# Interface edits in a minibinder against an anti-sigma factor antagonist

The target is an anti-sigma factor antagonist.

Target sequence: MNAEALNVEVTVVDPEVAVVAVQGDLDADTGTYLHHQLANQLVHGRRHLVLDLRAVPFMDSSGLGIIIRAINDTKRVDGSVRLAALAPALRRLLDLTGISVTTPVHADPEEALAAIPRTPPAPAAAESEGGASAGADRAATGPVPGSG

Starting binder sequence: SKKALFAKMRRIAQRMIEEVDFPPEIADMILQNAIARILDEDELEEYVDDLAETYEEFKAYKERKEKKRGKKNNN

Modelled complex:
Amino acid sequence: MNAEALNVEVTVVDPEVAVVAVQGDLDADTGTYLHHQLANQLVHGRRHLVLDLRAVPFMDSSGLGIIIRAINDTKRVDGSVRLAALAPALRRLLDLTGISVTTPVHADPEEALAAIPRTPPAPAAAESEGGASAGADRAATGPVPGSG
Amino acid sequence: SKKALFAKMRRIAQRMIEEVDFPPEIADMILQNAIARILDEDELEEYVDDLAETYEEFKAYKERKEKKRGKKNNN
């Protein structure tokens, strides 16, 4: 039980899309860890990230900076960041900064996923090949205990 | 009294920097967004009220987390 542990669960929905669920408070230390997790998804080829913040009751200014950086990083690869389930104070802050004008905010991660433009229009998506973004599989690397 | 509202907004943003360690860049984003939208006086007042509410929620949450509630003192 690590007091500094921020739970980050990554669910790879398809090769270019991941949902990153964050649990716990974001502060300067945990925010750096989240940044590394998000950057790692981009290195692995994800271009669209959904940040599920339902379990983040508090985020100081470090957390906001991480969100801004993720937005910029995904734009460099022609992708996107979408935010889901923000606490009201955080939503208000994004509105005040103007960030919510350019970064979509959704009620839950399913809405965010549905809005992502699918870069592979399924040229090989054999109509019933299964594997249609099955999601939820092997995302066990999420919680970042460092020791798995 | 837009001038007064902008001055109030600036003071609140400064408190966010000083009391909850907001980066000056983020505080500046708030000020610049308000300016860029060219709000009328009623809209600007609502904007300032939202900022004040945000500041109070962040401050209160920080205090609550530090002390489990921080009710050692009568309020």
């Amino acid at each position: 039980m690590n007091a500094e542990a921020l739970n980050v669960e990554v669910t790879v929905v398809d090769p270019e899309v991941a949902v990153v669920a964050v649990q716990g408070d974001l502060d300067a230390d945990t925010g750096t860890y989240l940044h590394h997790q998000l950057a790692n998804q981009l290195v692995h080829g994800r271009r669209h990230l959904v940040l599920d913040l339902r379990a983040v009751p508090f985020m100081d200014s470090s957390g906001l900076g991480i969100i801004i950086r993720a937005i910029n990083d995904t734009k460099r690869v022609d992708g996107s960041v979408r935010l889901a389930a923000l606490a009201p104070a955080l939503r208000r802050l994004l509105d005040l900064t103007g960030i919510s004008v350019t970064t979509p905010v959704h009620a839950d991660p399913e809405e965010a996923l549905a809005a992502i433009p699918r870069t592979p229009p399924a040229p090989a998506a054999a109509e019933s090949e299964g594997g249609a973004s099955a999601g939820a599989d092997r995302a066990a690397t999420g919680p970042v205990p460092g020791s798995g | 009294s837009k001038k007064a509202l902008f001055a109030k907004m600036r003071r609140i943003a400064q408190r966010m920097i000083e009391e909850v360690d907001f980066p000056p860049e983020i505080a500046d984003m708030i000020l610049q967004n308000a300016i860029a939208r060219i709000l009328d006086e009623d809209e600007l007042e609502e904007y300032v009220d939202d900022l004040a509410e945000t500041y109070e929620e962040f401050k209160a949450y920080k205090e609550r987390k530090e002390k489990k509630r921080g009710k050692k003192n009568n309020n």

All structures and binding changes described here are computed predictions, not experimental observations.

## Helix contacts around target R92 and L96

I30Y+Y47V makes predicted binding much weaker than that of the starting design, which is the initial reference. There, binder I30 rests on target L96 and T97, while binder Y47 covers the same leucine and hydrogen-bonds to its backbone. The mutant cannot be placed reliably, perhaps because enlarging one side chain and shrinking the other spoils the fit.

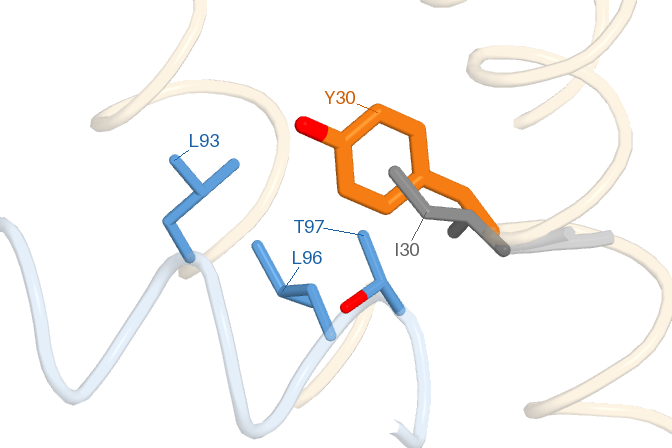
I30Y, with the old side chain in gray, the new one in orange, and target L93, L96 and T97 in blue. The close-ups each come from a single predicted structure, whose polar contacts are dashed; the text counts only contacts that most of the models share.

I26P+E53Q+E57Y sharply impairs modelled binding. Binder E53 and E57 both give up salt bridges to target R92, and position 26 moves from target L64 to I68. The new Y57 reaches target F58 and the M59 backbone, but this apparently does not offset the lost charge pairing or the likely strain of a proline in helix 2.

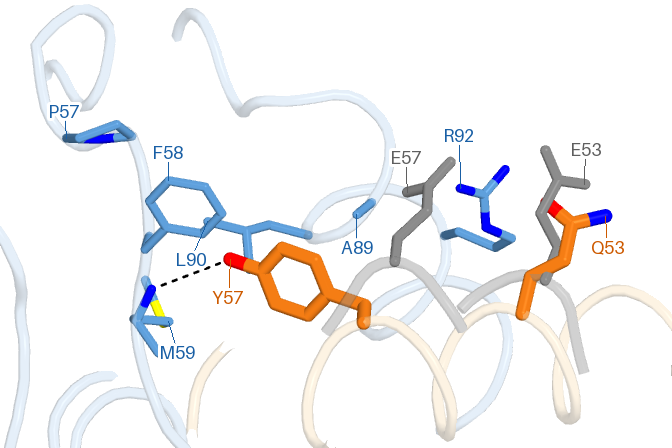
E57Y and E53Q near target F58, M59, A89 and R92.

With I30L+D50W+L51E, predicted binding drops steeply. All three original side chains contact target L96, and the mutant has no dependable binding geometry. Placing a charged glutamate against that leucine is a plausible cause, although its effect cannot be separated from the other edits.

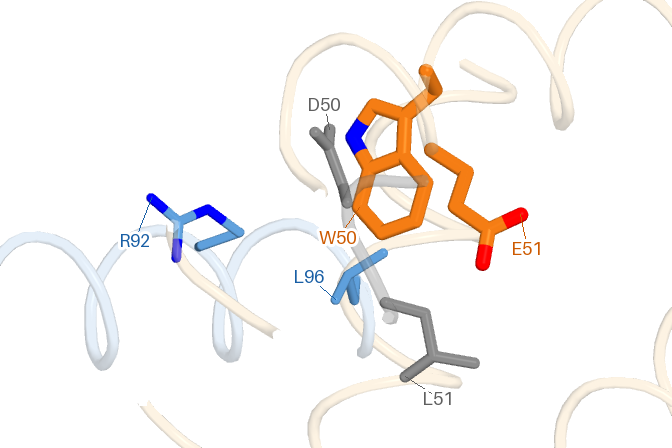
L51E and D50W beside target R92 and L96, with the mutant laid onto the reference pose.

E57D+F58M is a predicted upgrade to binding. The shorter binder D57 keeps the salt bridge to target R92 but leaves target A89, and flexible M58 covers target F58, D60 and L93 as the phenylalanine does. Binder Y61 gains packing against target D27 and binder K65 pairs with target E4, while binder F22 and T54 lose target L93. The gain may reflect this redistribution of contacts. Both edits carry forward into the new reference.

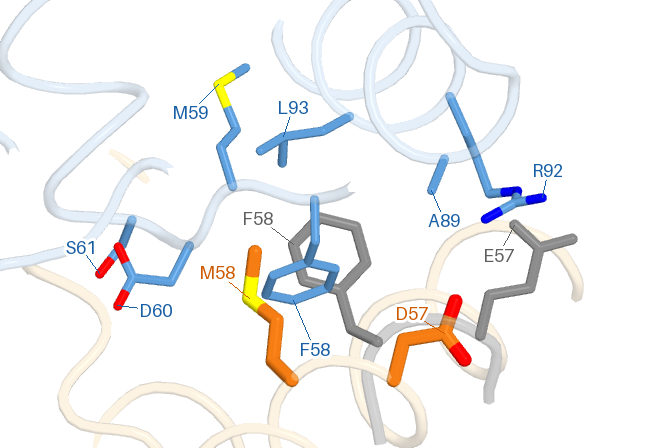
F58M and E57D among target F58, D60, A89, R92 and L93.

## The binder loop and the flanking helix contacts

P23A+N33Q+D50F makes computed binding weaker. Binder A23 trades packing against target S61 for a backbone hydrogen bond, and binder F50 still lies on target R92 and L96. The longer Q33 loses the hydrogen bonds that N33 makes to the backbone of target D95 and L96. Salt bridges from binder D57 to target R92 and from binder K65 to target E4 also disappear, so lost polar contacts probably contribute.

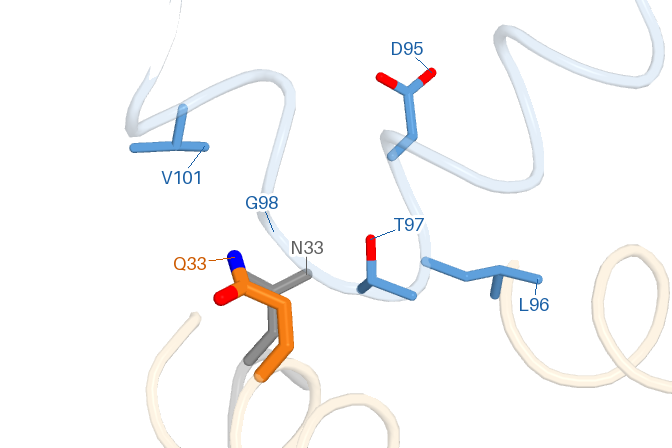
N33Q alongside target D95, L96, T97 and G98.

D21Y+D57W+M58L impairs predicted binding. Binder W57 lies against target F58, A89 and L90, at the expense of the salt bridge to target R92. Binder L58 loses target L93, and Y21 finds no lasting partner. The added nonpolar contact seems insufficient to repay these losses.

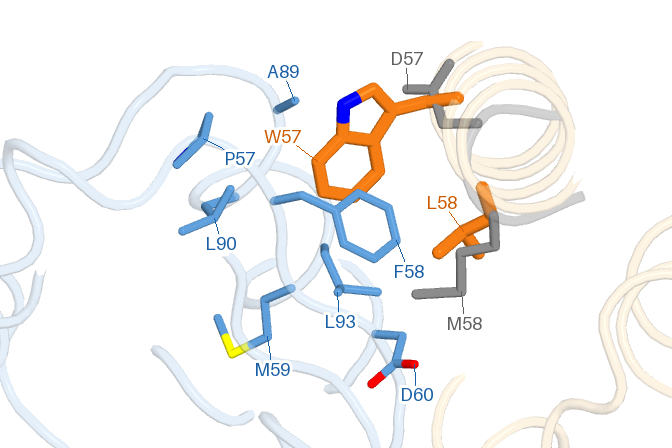
M58L and D57W with target F58, D60, A89, L90 and L93.

For F22Y+E53R+K65H, modelled binding falls sharply. Binder Y22 adds contacts with target L64 and L93, but R53 disengages from target R92, as expected of like charges. Binder H65 touches target F58 in place of the lysine's salt bridges to target E4, D27 and D29. The whole binder shifts, and its I26, D50 and M58 each lose some packing.

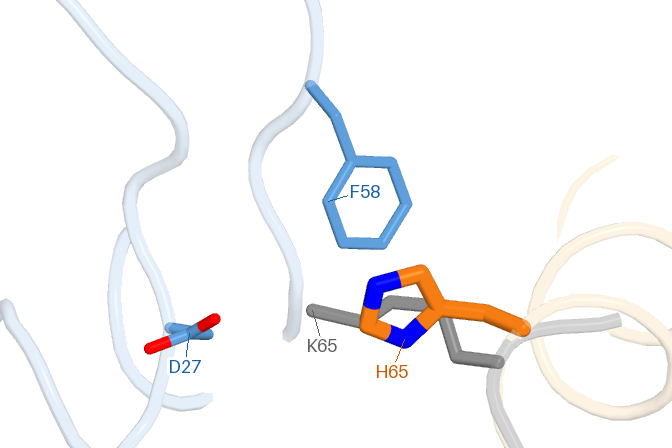
K65H near target D27 and F58, with the reference binder laid onto the new pose.

L51I+K65R amounts to a downgrade in predicted binding. Binder I51 only grazes target L96, suggesting that leucine's shape matters as well as its hydrophobicity. Binder R65 keeps a salt bridge to target D29 but exchanges target E4 and D27 for D60. Binder V20, F22 and I26 gain contacts while M29, N33 and D50 lose some, so no single cause stands out.

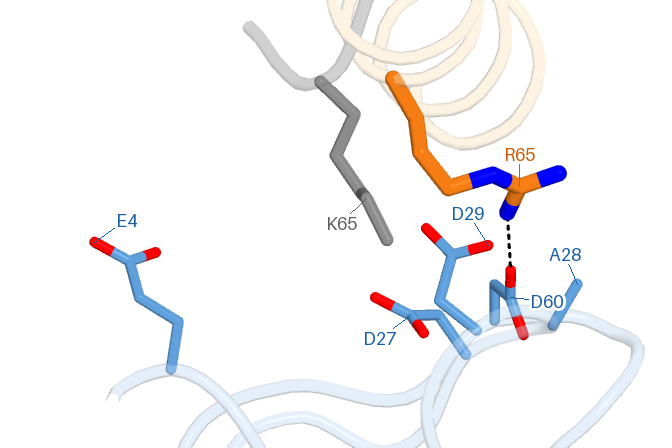
K65R amid target E4, D27, D29 and D60.

## Helix 2 along target L64, I68 and D95 to G98

I26R+E53Y+K68L is predicted to make binding far weaker. Binder R26 keeps target I68 but loses L64, bringing a charge to a nonpolar patch. Binder Y53 touches target R92 without a salt bridge, and position 68 has no stable contact before or after. Binder M29 also loses target I68, and N33 its hydrogen bond to target D95, suggesting that helix 2 sits less well.

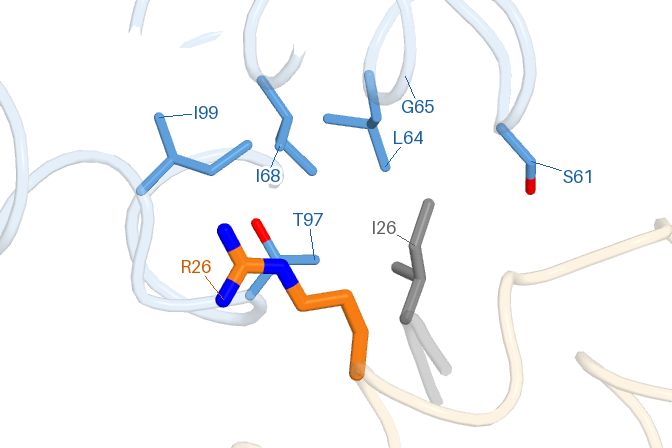
I26R facing target L64, I68, T97 and I99.

N33S+R37H severely impairs computed binding. Serine appears too short to reproduce the hold of binder N33 on target D95 to G98, and it only brushes target L96 and G98. Binder H37 loses the arginine's marginal contact with target D95, and binder K65 releases target E4. The missing backbone hydrogen bonds at position 33 are the likeliest explanation.

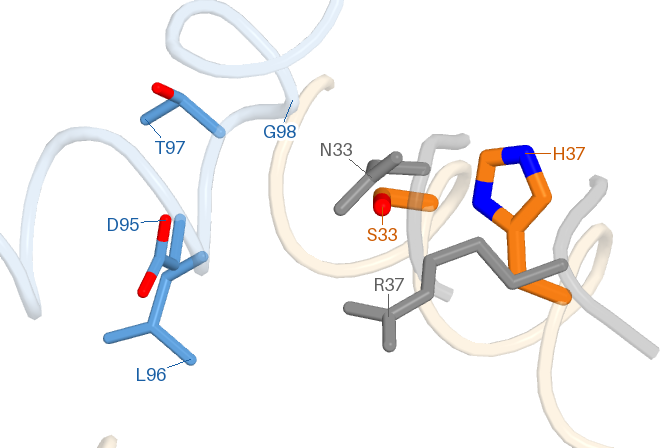
N33S and R37H next to target D95, L96, T97 and G98.

## The surfaces around target F58 and L96

With D21E+L51Y, predicted binding declines steeply. In the reference, binder D21 hardly reaches target S61, whereas binder L51 sits against target L96. The mutant's placement is uncertain, so crowding by the larger tyrosine remains an inference.

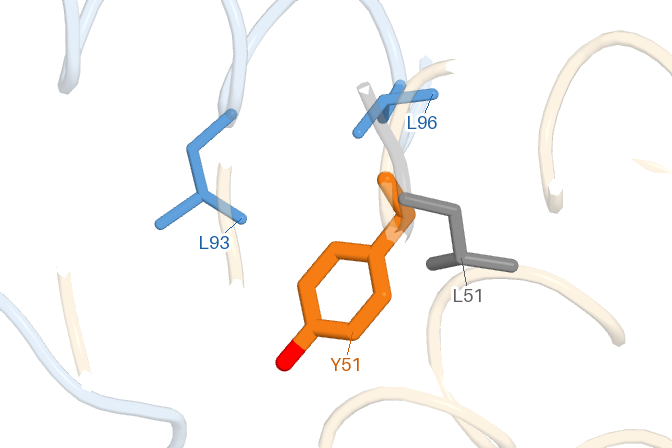
L51Y beside target L93 and L96.

F22P+M58Q+Y61H represents a large downgrade to modelled binding. In the reference, binder F22 touches target S61, M58 covers target F58, D60 and L93, and Y61 lies on target D25 and F58 while hydrogen-bonding to target D27. No reliable complex emerges for the mutant, possibly because smaller or more polar side chains weaken these contacts together.

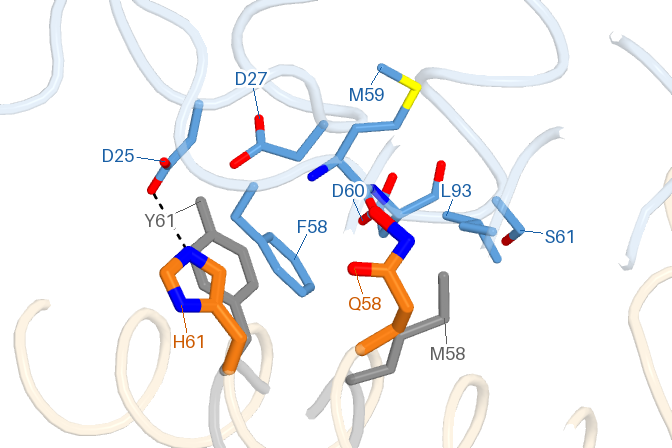
M58Q and Y61H with target D25, D27, F58, D60 and L93.

N33L+L51A makes expected binding much weaker. Leucine cannot supply the side-chain hydrogen bonds of binder N33, and alanine offers target L96 far less surface than binder L51. The mutant has no trustworthy docked position, consistent with losing hold of both the backbone and the side chain of that target residue.

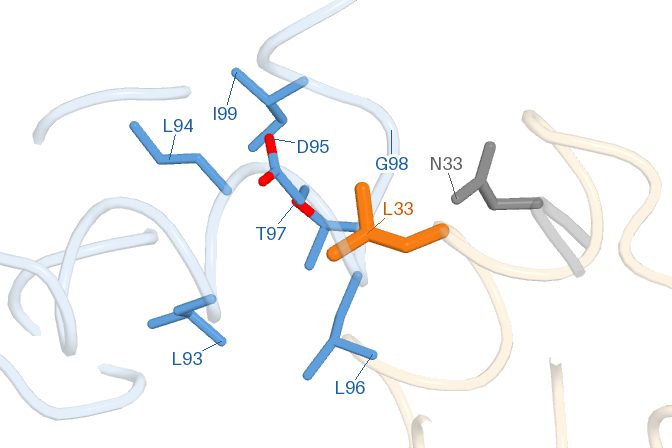
N33L near target D95 to G98, with the mutant laid onto the reference pose.

I26V+I30V+Y47E impairs binding in the prediction. Binder V30 retains target L96 and T97, but V26 loses target I68 and only skims L64. Binder E47 touches target L96 without the tyrosine's hydrogen bond. Although binder F22 regains target L93, thinner packing along helix 2 and a charge beside the leucine may outweigh it.

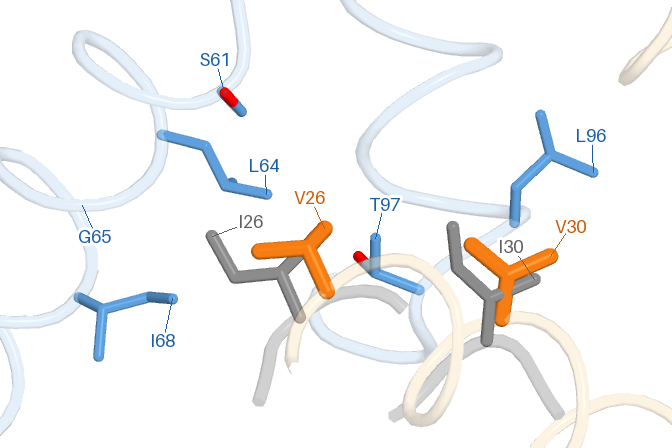
I26V and I30V opposite target L64, I68, L96 and T97.

With Y47F+E53I+M58H, modelled binding rises. Binder F47 stays against target L96 and I53 against target R92, although the former hydrogen bond and salt bridge are gone, so neither appears essential. Binder H58 keeps target F58 and D60 and adds a hydrogen bond to the backbone of target M59. It leaves target L93, which binder F22 picks up. These new contacts may explain the gain, but no edit is tested alone. All three carry forward into the new reference.

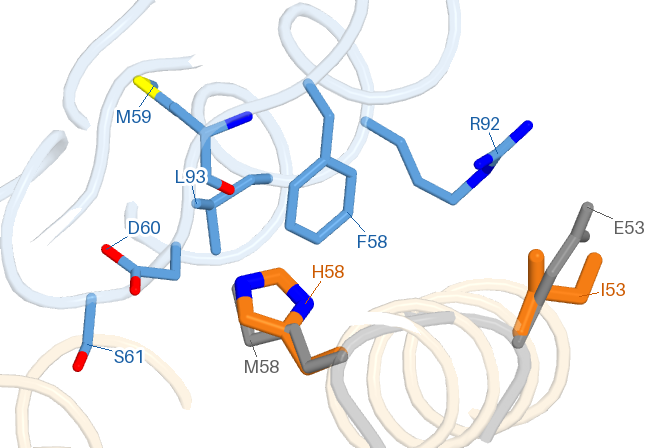
M58H and E53I with target F58, M59, D60 and R92.

I30A+L51K+K68A is a major predicted downgrade from that reference. Binder K68 has only a glancing contact with target E4, whereas binder I30 and L51 both press on target L96. The mutant cannot be positioned with confidence, plausibly because alanine leaves a gap and lysine adds charge at this nonpolar contact.

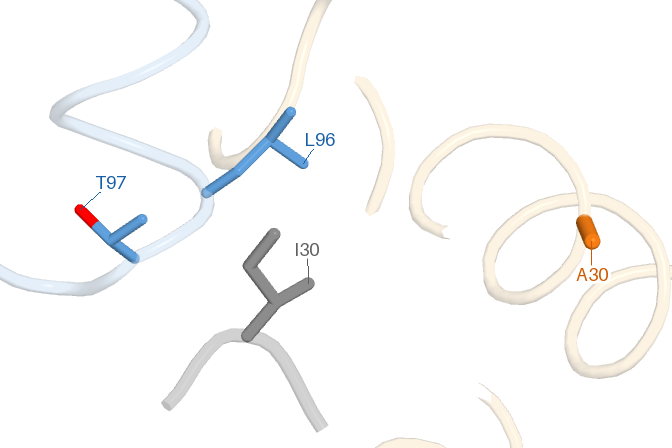
I30A by target L96 and T97, with the mutant laid onto the reference pose.

## The interface as a whole

The best design carries Y47F+E53I+E57D+F58H relative to the start. Its interface is modelled with confidence, and its predicted binding is far better than that of the starting design.

Final binder sequence: SKKALFAKMRRIAQRMIEEVDFPPEIADMILQNAIARILDEDELEEFVDDLAITYEDHKAYKERKEKKRGKKNNN

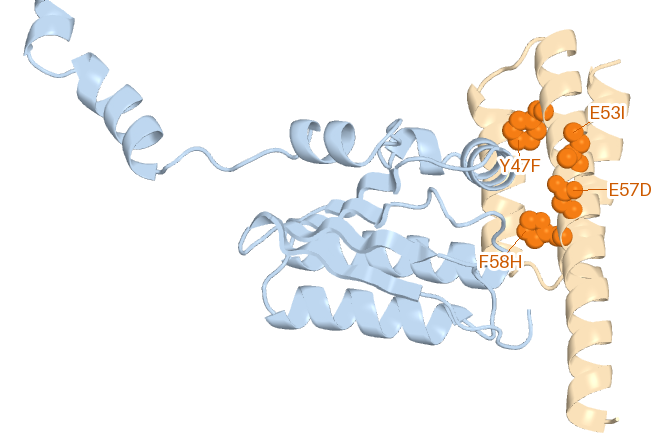
The final complex, with the target in pale blue, the binder in pale orange, and side chains that differ from the start as orange spheres.

Every mutant combines edits, so preferences at individual positions are inferred. The predictions favor nonpolar cover for target L96 from binder I30, F47 and L51, together with binder I26 on target L64, M29 on target I68 and I99, and F22 on target S61 and L93. They also favor polar side chains that reach the target backbone: asparagine at 33 for target D95 and L96, and histidine at 58 for target M59.

Charged target residues are matched by binder D50 and D57 at target R92, and by binder K65 and R69 at the acidic loop bearing target D27 and D29, where binder Y61 adds a hydrogen bond. Position 53 can be nonpolar in this setting. The predictions disfavor charged or smaller side chains at binder positions 26, 30, 47 and 51, tyrosine at 30 or 51, replacement of N33, and exchange of the acid at 57 for an aromatic ring.